The target is YafO, an mRNA interferase from Gammaproteobacteria. Its binding site is one face of a helix, hydrophobic in the middle and charged toward the ends, together with two neighboring loops.

Target sequence: MGVSVTVHKDVEFHEVAIVYAKLLEHWKRTALLPSVFGRDGQWEHNSRTLDSNIYKLHIRMPDEIPWEKYKPQIDRYSDNYLVYVQHWMDSKSFQVISIMSPKAHELAKTSFLTELERRAEEFHSI

Starting binder, a 64-residue miniprotein: DEEDEELEKIFDLIFEIVHKVPPDRRKFVSPILVKALSFAINNGDLSPVFDFFRSLLDEADEED

Co-folded model of the target and the binder:
């Protein structure tokens, strides 16, 4: 217990974000991987997002087919990201700051990463 | 946690319902189901949504 996941006020796909934030809470609390959650990672060559504790989680959207349970998480790729932040001071506190869909890879090549940094800083300041 | 178990079951029901819908209509149906679930999460009571989703599946099965 103790895991808390909130949703940023500017998040895209707000209703999906509310549902997926609860799934993220379940995953972090139990290690039971939801079938719509895939590869979890970071933008490893972007120091600003790394410094902000920003993670990108490959997801299937609610209208897509979820991954089979036997498919390892590391092999579950998609072009939709659930972007979340782990609080710098409380390792059990997270926030969903964005849902990047569709074409998340293309969006990640833009200045949108700067917007993610802004949202993450708001969360860290709580 | 009891609420976490209910949420996982209800989310699985969403996929069952969506997969009974023809592929070209799924993008219209899934937002409705997600919106209902998000509202239930915010209100802290998942029971009405669970009953609603279950009844939708039962009706879909009867049409076959």
């Amino acid at each position: 217990m103790g895991v808390s996941v909130t949703v940023h006020k500017d998040v895209e796909f707000h209703e999906v974000a509310i549902v997926y934030a609860k799934l993220l809470e379940h995953w972090k609390r139990t290690a039971l991987l939801p079938s719509v959650f895939g590869r979890d990672g970071q933008w490893e060559h972007n120091s600003r997002t790394l410094d902000s504790n920003i993670y990108k989680l490959h997801i299937r959207m609610p209208d897509e087919i979820p991954w089979e349970k036997y498919k390892p998480q590391i092999d579950r790729y998609s072009d939709n990201y659930l972007v979340y932040v782990q609080h710098w001071m409380d390792s059990k506190s997270f926030q969903v700051i964005s849902i990047m869909s569709p074409k998340a890879h293309e969006l990640a090549k833009t200045s949108f990463l700067t917007e993610l940094e802004r949202r993450a800083e708001e969360f860290h300041s709580i | 946690d009891e609420e976490d178990e209910e949420l996982e079951k209800i989310f699985d029901l969403i996929f069952e319902i969506v997969h009974k819908v023809p592929p070209d209509r799924r993008k219209f149906v899934s937002p409705i189901l997600v919106k209902a679930l998000s509202f239930a999460i915010n209100n802290g009571d998942l029971s009405p949504v669970f009953d609603f989703f279950r009844s939708l599946l039962d009706e879909a099965d009867e049409e076959d």

All structures and outcomes here are computed predictions, and none is an experimental measurement.

The binder lays helices 1 and 2 against target helix residues from E15 to R29 and loop residues including V36, P62, D63 and P66. Each candidate carries replacements in the binder and is compared with its parent, the best design so far.

## Candidate 1: K27R+I41N

In binder helix 2, K27 grazes target D63, while I41 rests on target I18, V19 and K22. Here K27R+I41N sharply lowers predicted binding. The variant has no reliable placement on the target. Polar asparagine probably suits this hydrophobic patch poorly, although the two replacements are not separated.

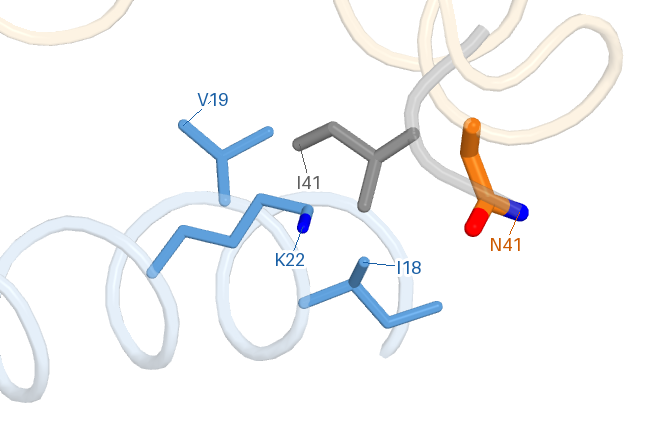
I41N beside target I18, V19 and K22, with the old side chain gray, the new one orange and target residues blue. Here and below, any dashes link polar atoms that lie close in one sampled model; the discussion ignores those that don't recur across predictions.

## Candidate 2: E8A+D45T+S55E

E8, in binder helix 1, brushes target H26; D45 in a loop and S55 in helix 3 make no lasting contact. Carrying E8A+D45T+S55E, the binder is predicted to interact far more weakly than the parent. Its position becomes uncertain, and such sparse original contacts do not explain the loss.

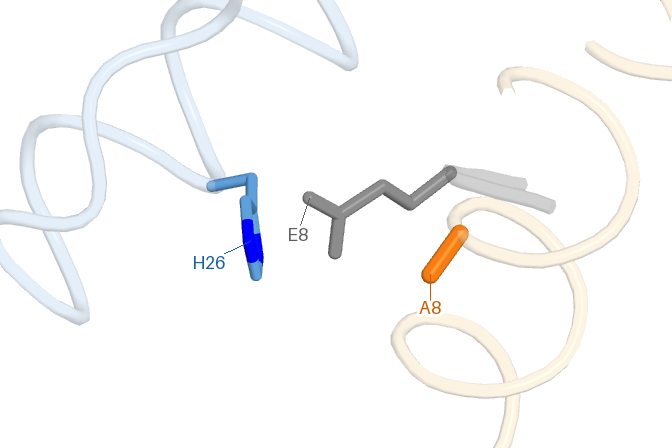
E8A near target H26, overlaid on the parent's pose.

## Candidate 3: F11L+F15L

In binder helix 1, F11 sits among target V19, Y20, L23 and V36, and F15 meets V36 and P66. F11L+F15L is evaluated for binding, and the computed call is strongly unfavorable. No dependable complex emerges. Leucine may underfill the broad surface covered by F11, but the pair does not isolate that effect.

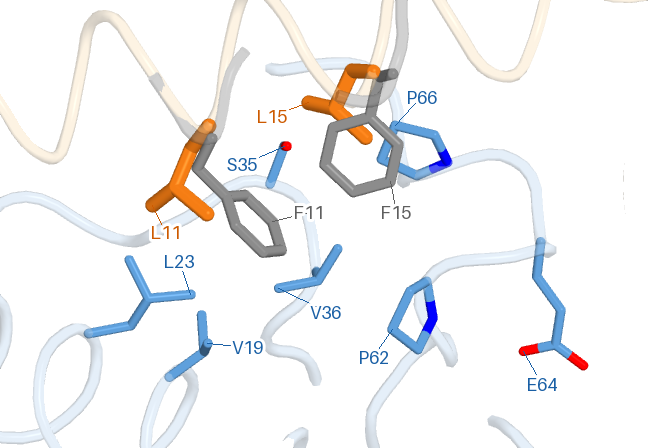
F11L+F15L with target V19, L23, V36 and P66, overlaid on the parent's pose.

## Candidate 4: V34R

V34, in binder helix 2, nestles against target E15, V16 and P62. For the V34R variant, the modelled interface binds far worse. The binding arrangement is unresolved. Although arginine could in principle pair with target E15, a long, charged side chain probably fits badly against valine and proline.

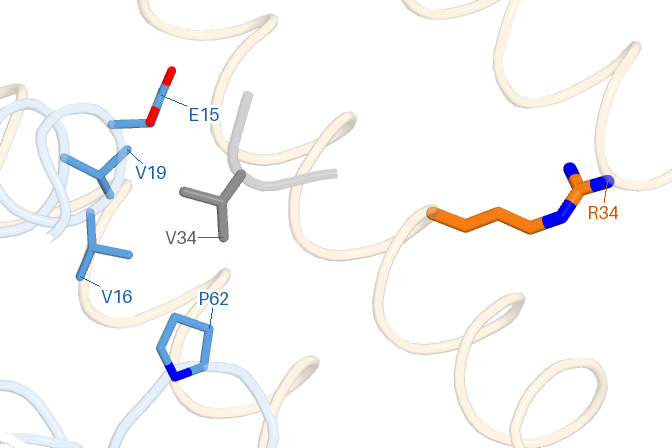
V34R with target E15, V16, V19 and P62, overlaid on the parent's pose.

## Candidate 5: F11A+L37A

Binder F11 covers target V19, Y20, L23 and V36, and L37 reaches V19 from helix 2. The predicted effect of F11A+L37A on affinity is detrimental. The model cannot place this binder with confidence. Two alanines likely leave too little nonpolar surface around target V19.

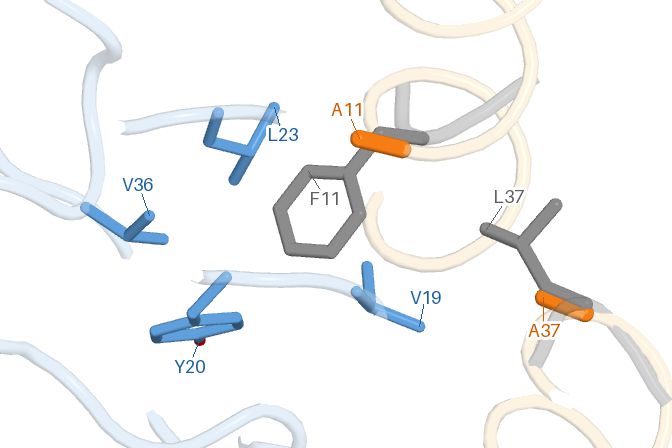
F11A+L37A near target V19, Y20, L23 and V36.

## Candidate 6: F15M

Binder F15 leans on the target loops at V36 and P66. Here F15M greatly lowers predicted binding. No trustworthy pose remains. Methionine is also hydrophobic, so its flexible, unbranched shape may be the difficulty.

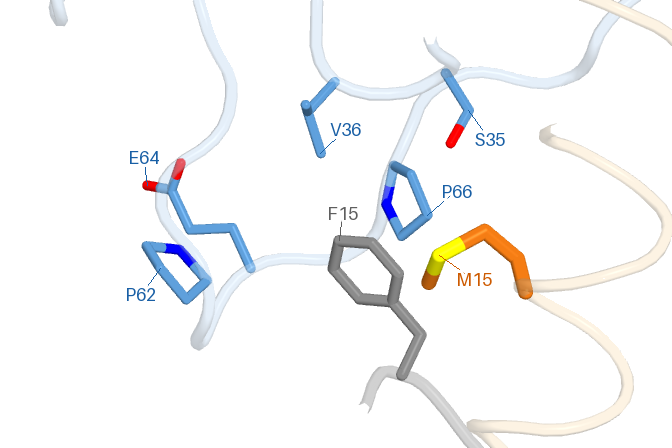
F15M with target V36, P62 and P66, overlaid on the parent's pose.

## Candidate 7: F15L+H19Q+V34I

Binder F15 contacts target V36 and P66, H19 in helix 1 skims I65 and P66, and V34 contacts E15, V16 and P62. With F15L+H19Q+V34I, the computed interaction is much weaker than the parent's. The docking is unreliable, so no new contacts can be read, and the loss cannot be assigned to any one replacement.

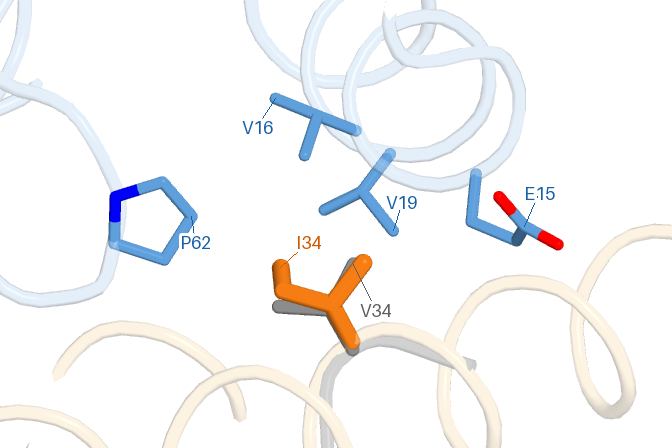
V34I beside target E15, V16, V19 and P62.

## Candidate 8: D4W

D4, early in binder helix 1, forms a salt bridge with target R29 and lies near the like-charged E25. The predicted call on D4W is strongly unfavorable. The binder has no well-defined position. Tryptophan removes any repulsion from E25, but losing the salt bridge and adding bulk at a polar edge probably cost more.

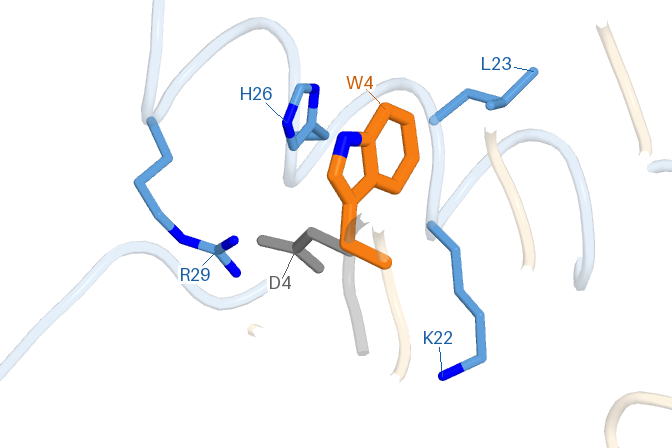
D4W near target K22, L23, H26 and R29.

## Candidate 9: F11I+L37W

Binder F11 lies on target V19, Y20, L23 and V36, and L37 shares V19 with it. For F11I+L37W, the interface is expected to bind far worse. No convincing complex forms in the model. A large ring at binder position 37 apparently cannot substitute for the ring at 11, and may itself crowd the interface.

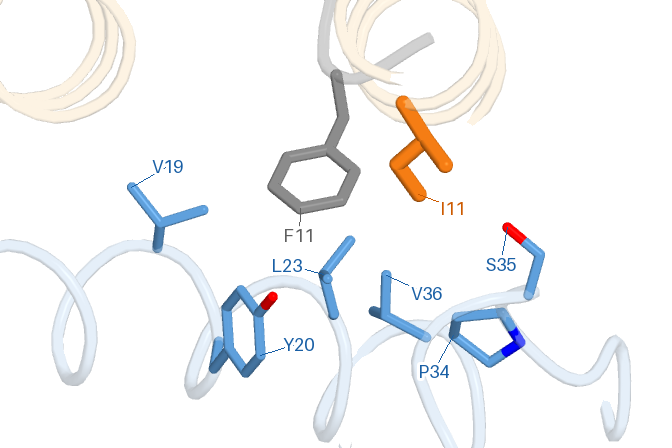
F11I among target V19, Y20, L23 and V36.

## Candidate 10: D1S+I10V

Neither D1, at the binder's N terminus, nor I10, in helix 1, has a persistent target contact. The predicted effect of D1S+I10V on affinity is beneficial, and this candidate becomes the parent. S1 and V10 also stay off the target, so contacts do not explain the gain. An indirect effect on the binder's first helix is possible.

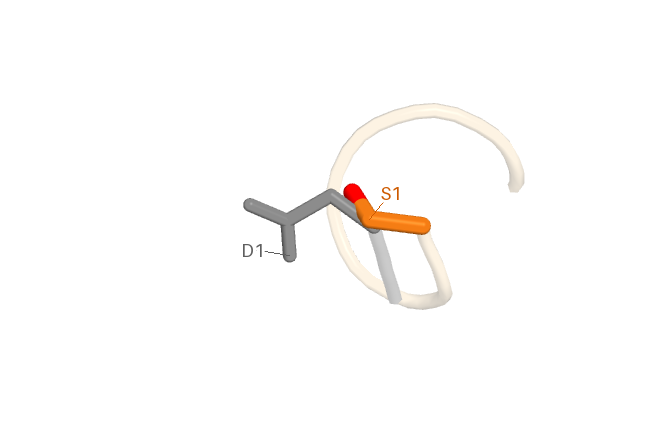
D1S, with no target residue close enough to draw.

## Candidate 11: I41R

Binder I41 covers target I18, V19 and K22. Here I41R lowers predicted binding by a wide margin. The pose is no longer dependable. Arginine brings a charge onto a hydrophobic patch and near the positive K22. Together with the candidate carrying I41N, this suggests that the position needs a nonpolar side chain.

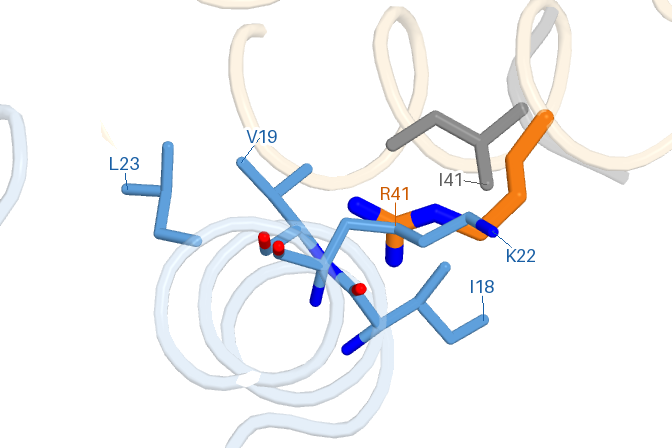
I41R with target I18, V19, K22 and L23, overlaid on the parent's pose.

## Candidate 12: H19M

In the current parent, binder H19 rests against target I65. Carrying H19M, the binder forms a far weaker predicted interaction. Its placement is uncertain. Methionine would seem compatible with an isoleucine neighbor, so the contacts offer no clear explanation.

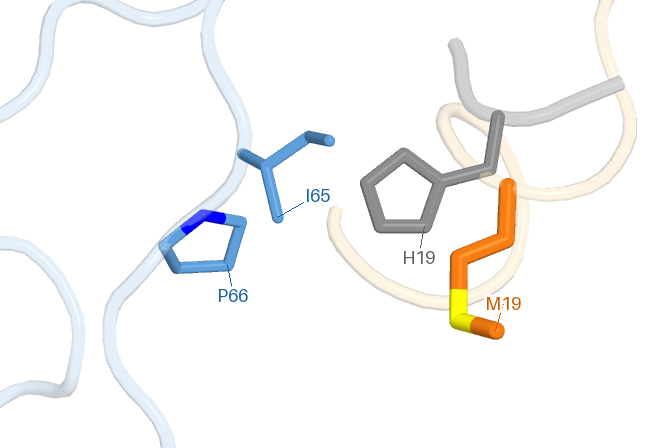
H19M near target I65 and P66, overlaid on the parent's pose.

## Candidate 13: D24E+S30A+V34I

In binder helix 2, D24 has no stable target contact, S30 meets target P62 and D63, and V34 meets E15, V16 and P62. The computed call on D24E+S30A+V34I is favorable, and all three are carried forward.

E24 remains uninvolved and A30 keeps the serine's partners. I34 contacts target V16, V19 and P62, exchanging E15 for V19. Fuller hydrophobic packing and alanine's helix preference may both help, though neither is isolated. V34I also appears in candidate 7, so it does not always bring a loss.

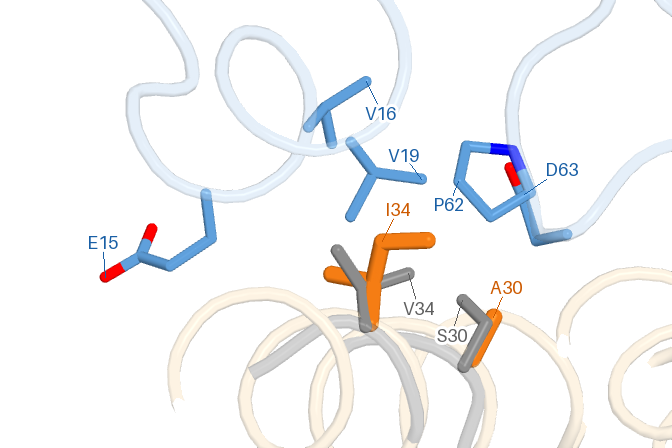
V34I and S30A against target E15, V16, V19, P62 and D63.

## Candidate 14: E8V

Binder E8 only brushes target H26. For the E8V variant, the modelled interface binds better, making it the new parent. V8 now sits firmly against H26. A compact, branched side chain probably covers the histidine ring better than flexible glutamate does. Alanine, tried among other replacements in candidate 2, would offer less surface.

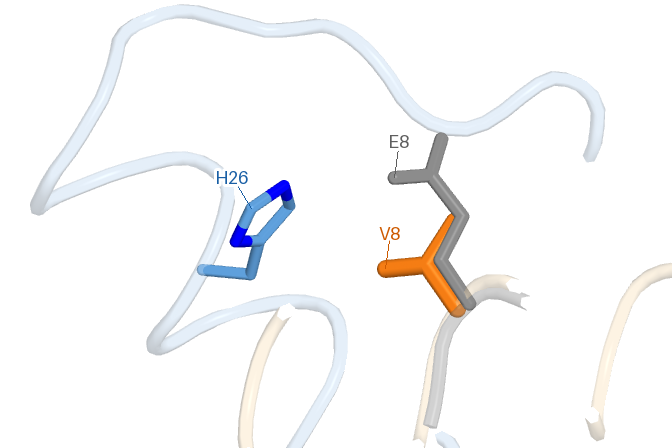
E8V beside target H26.

## Candidate 15: L7V

L7, in binder helix 1, lies against target K22. The expected effect of L7V on affinity is beneficial, and it is retained.

V7 keeps the K22 contact. Binder E3 gains a salt bridge with target K22, while binder D4 gains contact with E25 and a hydrogen bond to the H26 backbone. The shorter side chain likely lets this end of the helix settle closer to the target.

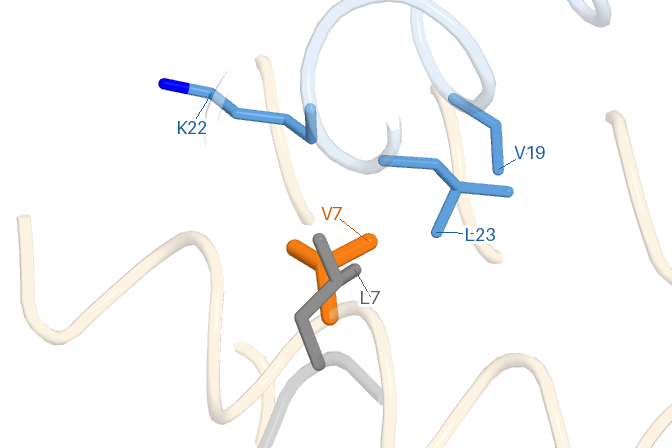
L7V with target V19, K22 and L23.

## Candidate 16: F15L+N42H

In this parent, binder F15 contacts only target P66, and N42 in helix 2 grazes target I18. Here F15L+N42H raises predicted binding, and the pair passes into the parent.

L15 reaches both V36 and P66, H42 makes no lasting contact, and binder V18 newly meets target D63. Leucine may seat the helix better against the loops, although its share is not isolated. Its presence in candidates 3 and 7 suggests that those losses depend on the accompanying replacements or the earlier parent.

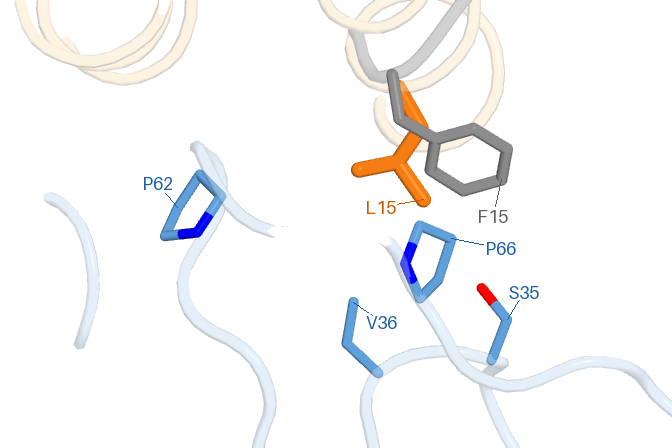
F15L near target S35, V36, P62 and P66.

## Candidate 17: H19M+E63Q

Binder H19 now has no consistent target contact, nor does E63 in helix 3. With H19M+E63Q, the predicted interaction roughly matches that of the parent, which is kept.

M19 contacts target I65 and P66, and Q63 stays clear of the target, but binder V18 loses its contact with target D63. The gain and loss may cancel. The contrast with candidate 12 suggests that the effect of H19M depends on the surrounding sequence.

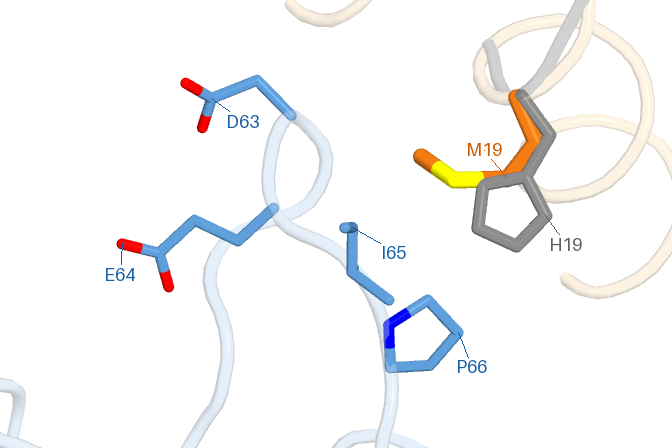
H19M beside target D63, E64, I65 and P66.

## Candidate 18: L37Y

Binder L37 sits on target V19. The computed call on L37Y is unfavorable, so the parent stands.

Y37 still meets V19, and binder R26 gains contact with target D63. However, the salt bridge between binder E3 and target K22 disappears, as do binder D4's contact with E25 and its hydrogen bond to H26. The larger ring probably shifts the binder and loosens the start of helix 1.

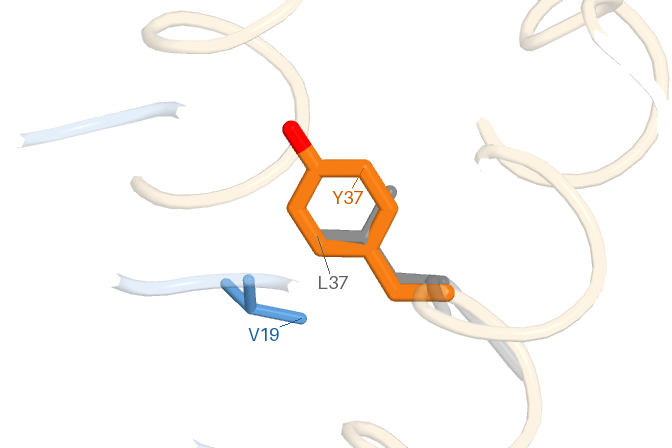
L37Y beside target V19.

## The resulting design

Candidate 16 is the best overall, with a confidently modelled interface and far better predicted binding than the start. It carries D1S+L7V+E8V+I10V+F15L+D24E+S30A+V34I+N42H.

Final sequence: SEEDEEVVKVFDLILEIVHKVPPERRKFVAPILIKALSFAIHNGDLSPVFDFFRSLLDEADEED

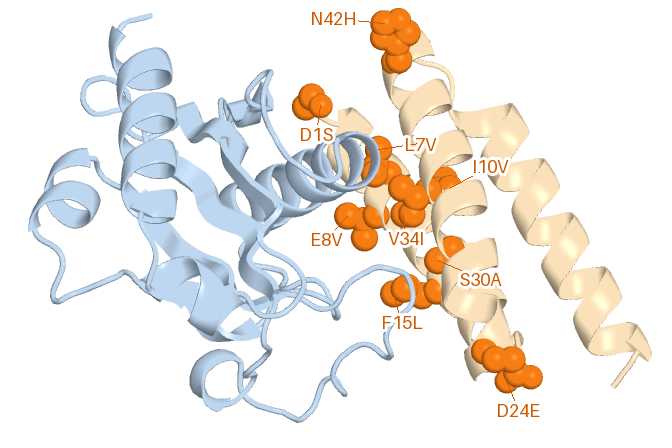
The final complex, with the target pale blue, the binder pale orange and side chains that differ from the start as orange spheres.

## What the target asks of a binder

The predictions favor a hydrophobic core around target V19, formed by binder F11, I34, L37 and I41. Phenylalanine at 11 also spans target Y20, L23 and V36; every candidate replacing it fares worse, though always with a second replacement. Positions 34, 37 and 41 suit medium-sized aliphatic side chains. Binder K35 and S38 border this core at target E15.

Toward the other end of the target helix, the predictions favor valines at binder positions 7 and 8, against target K22 and H26, and acidic residues at 3 and 4, paired with target K22 and R29. At the target loops, the preferred design places L15 against V36 and P66, and a small A30 against P62 and D63.

The predictions argue against arginine at binder position 34 or 41, larger aromatic rings at 37, tryptophan in place of D4 and methionine at 15. They also favor judging each replacement across the whole interface, since a new contact in one place can come with a loss in another.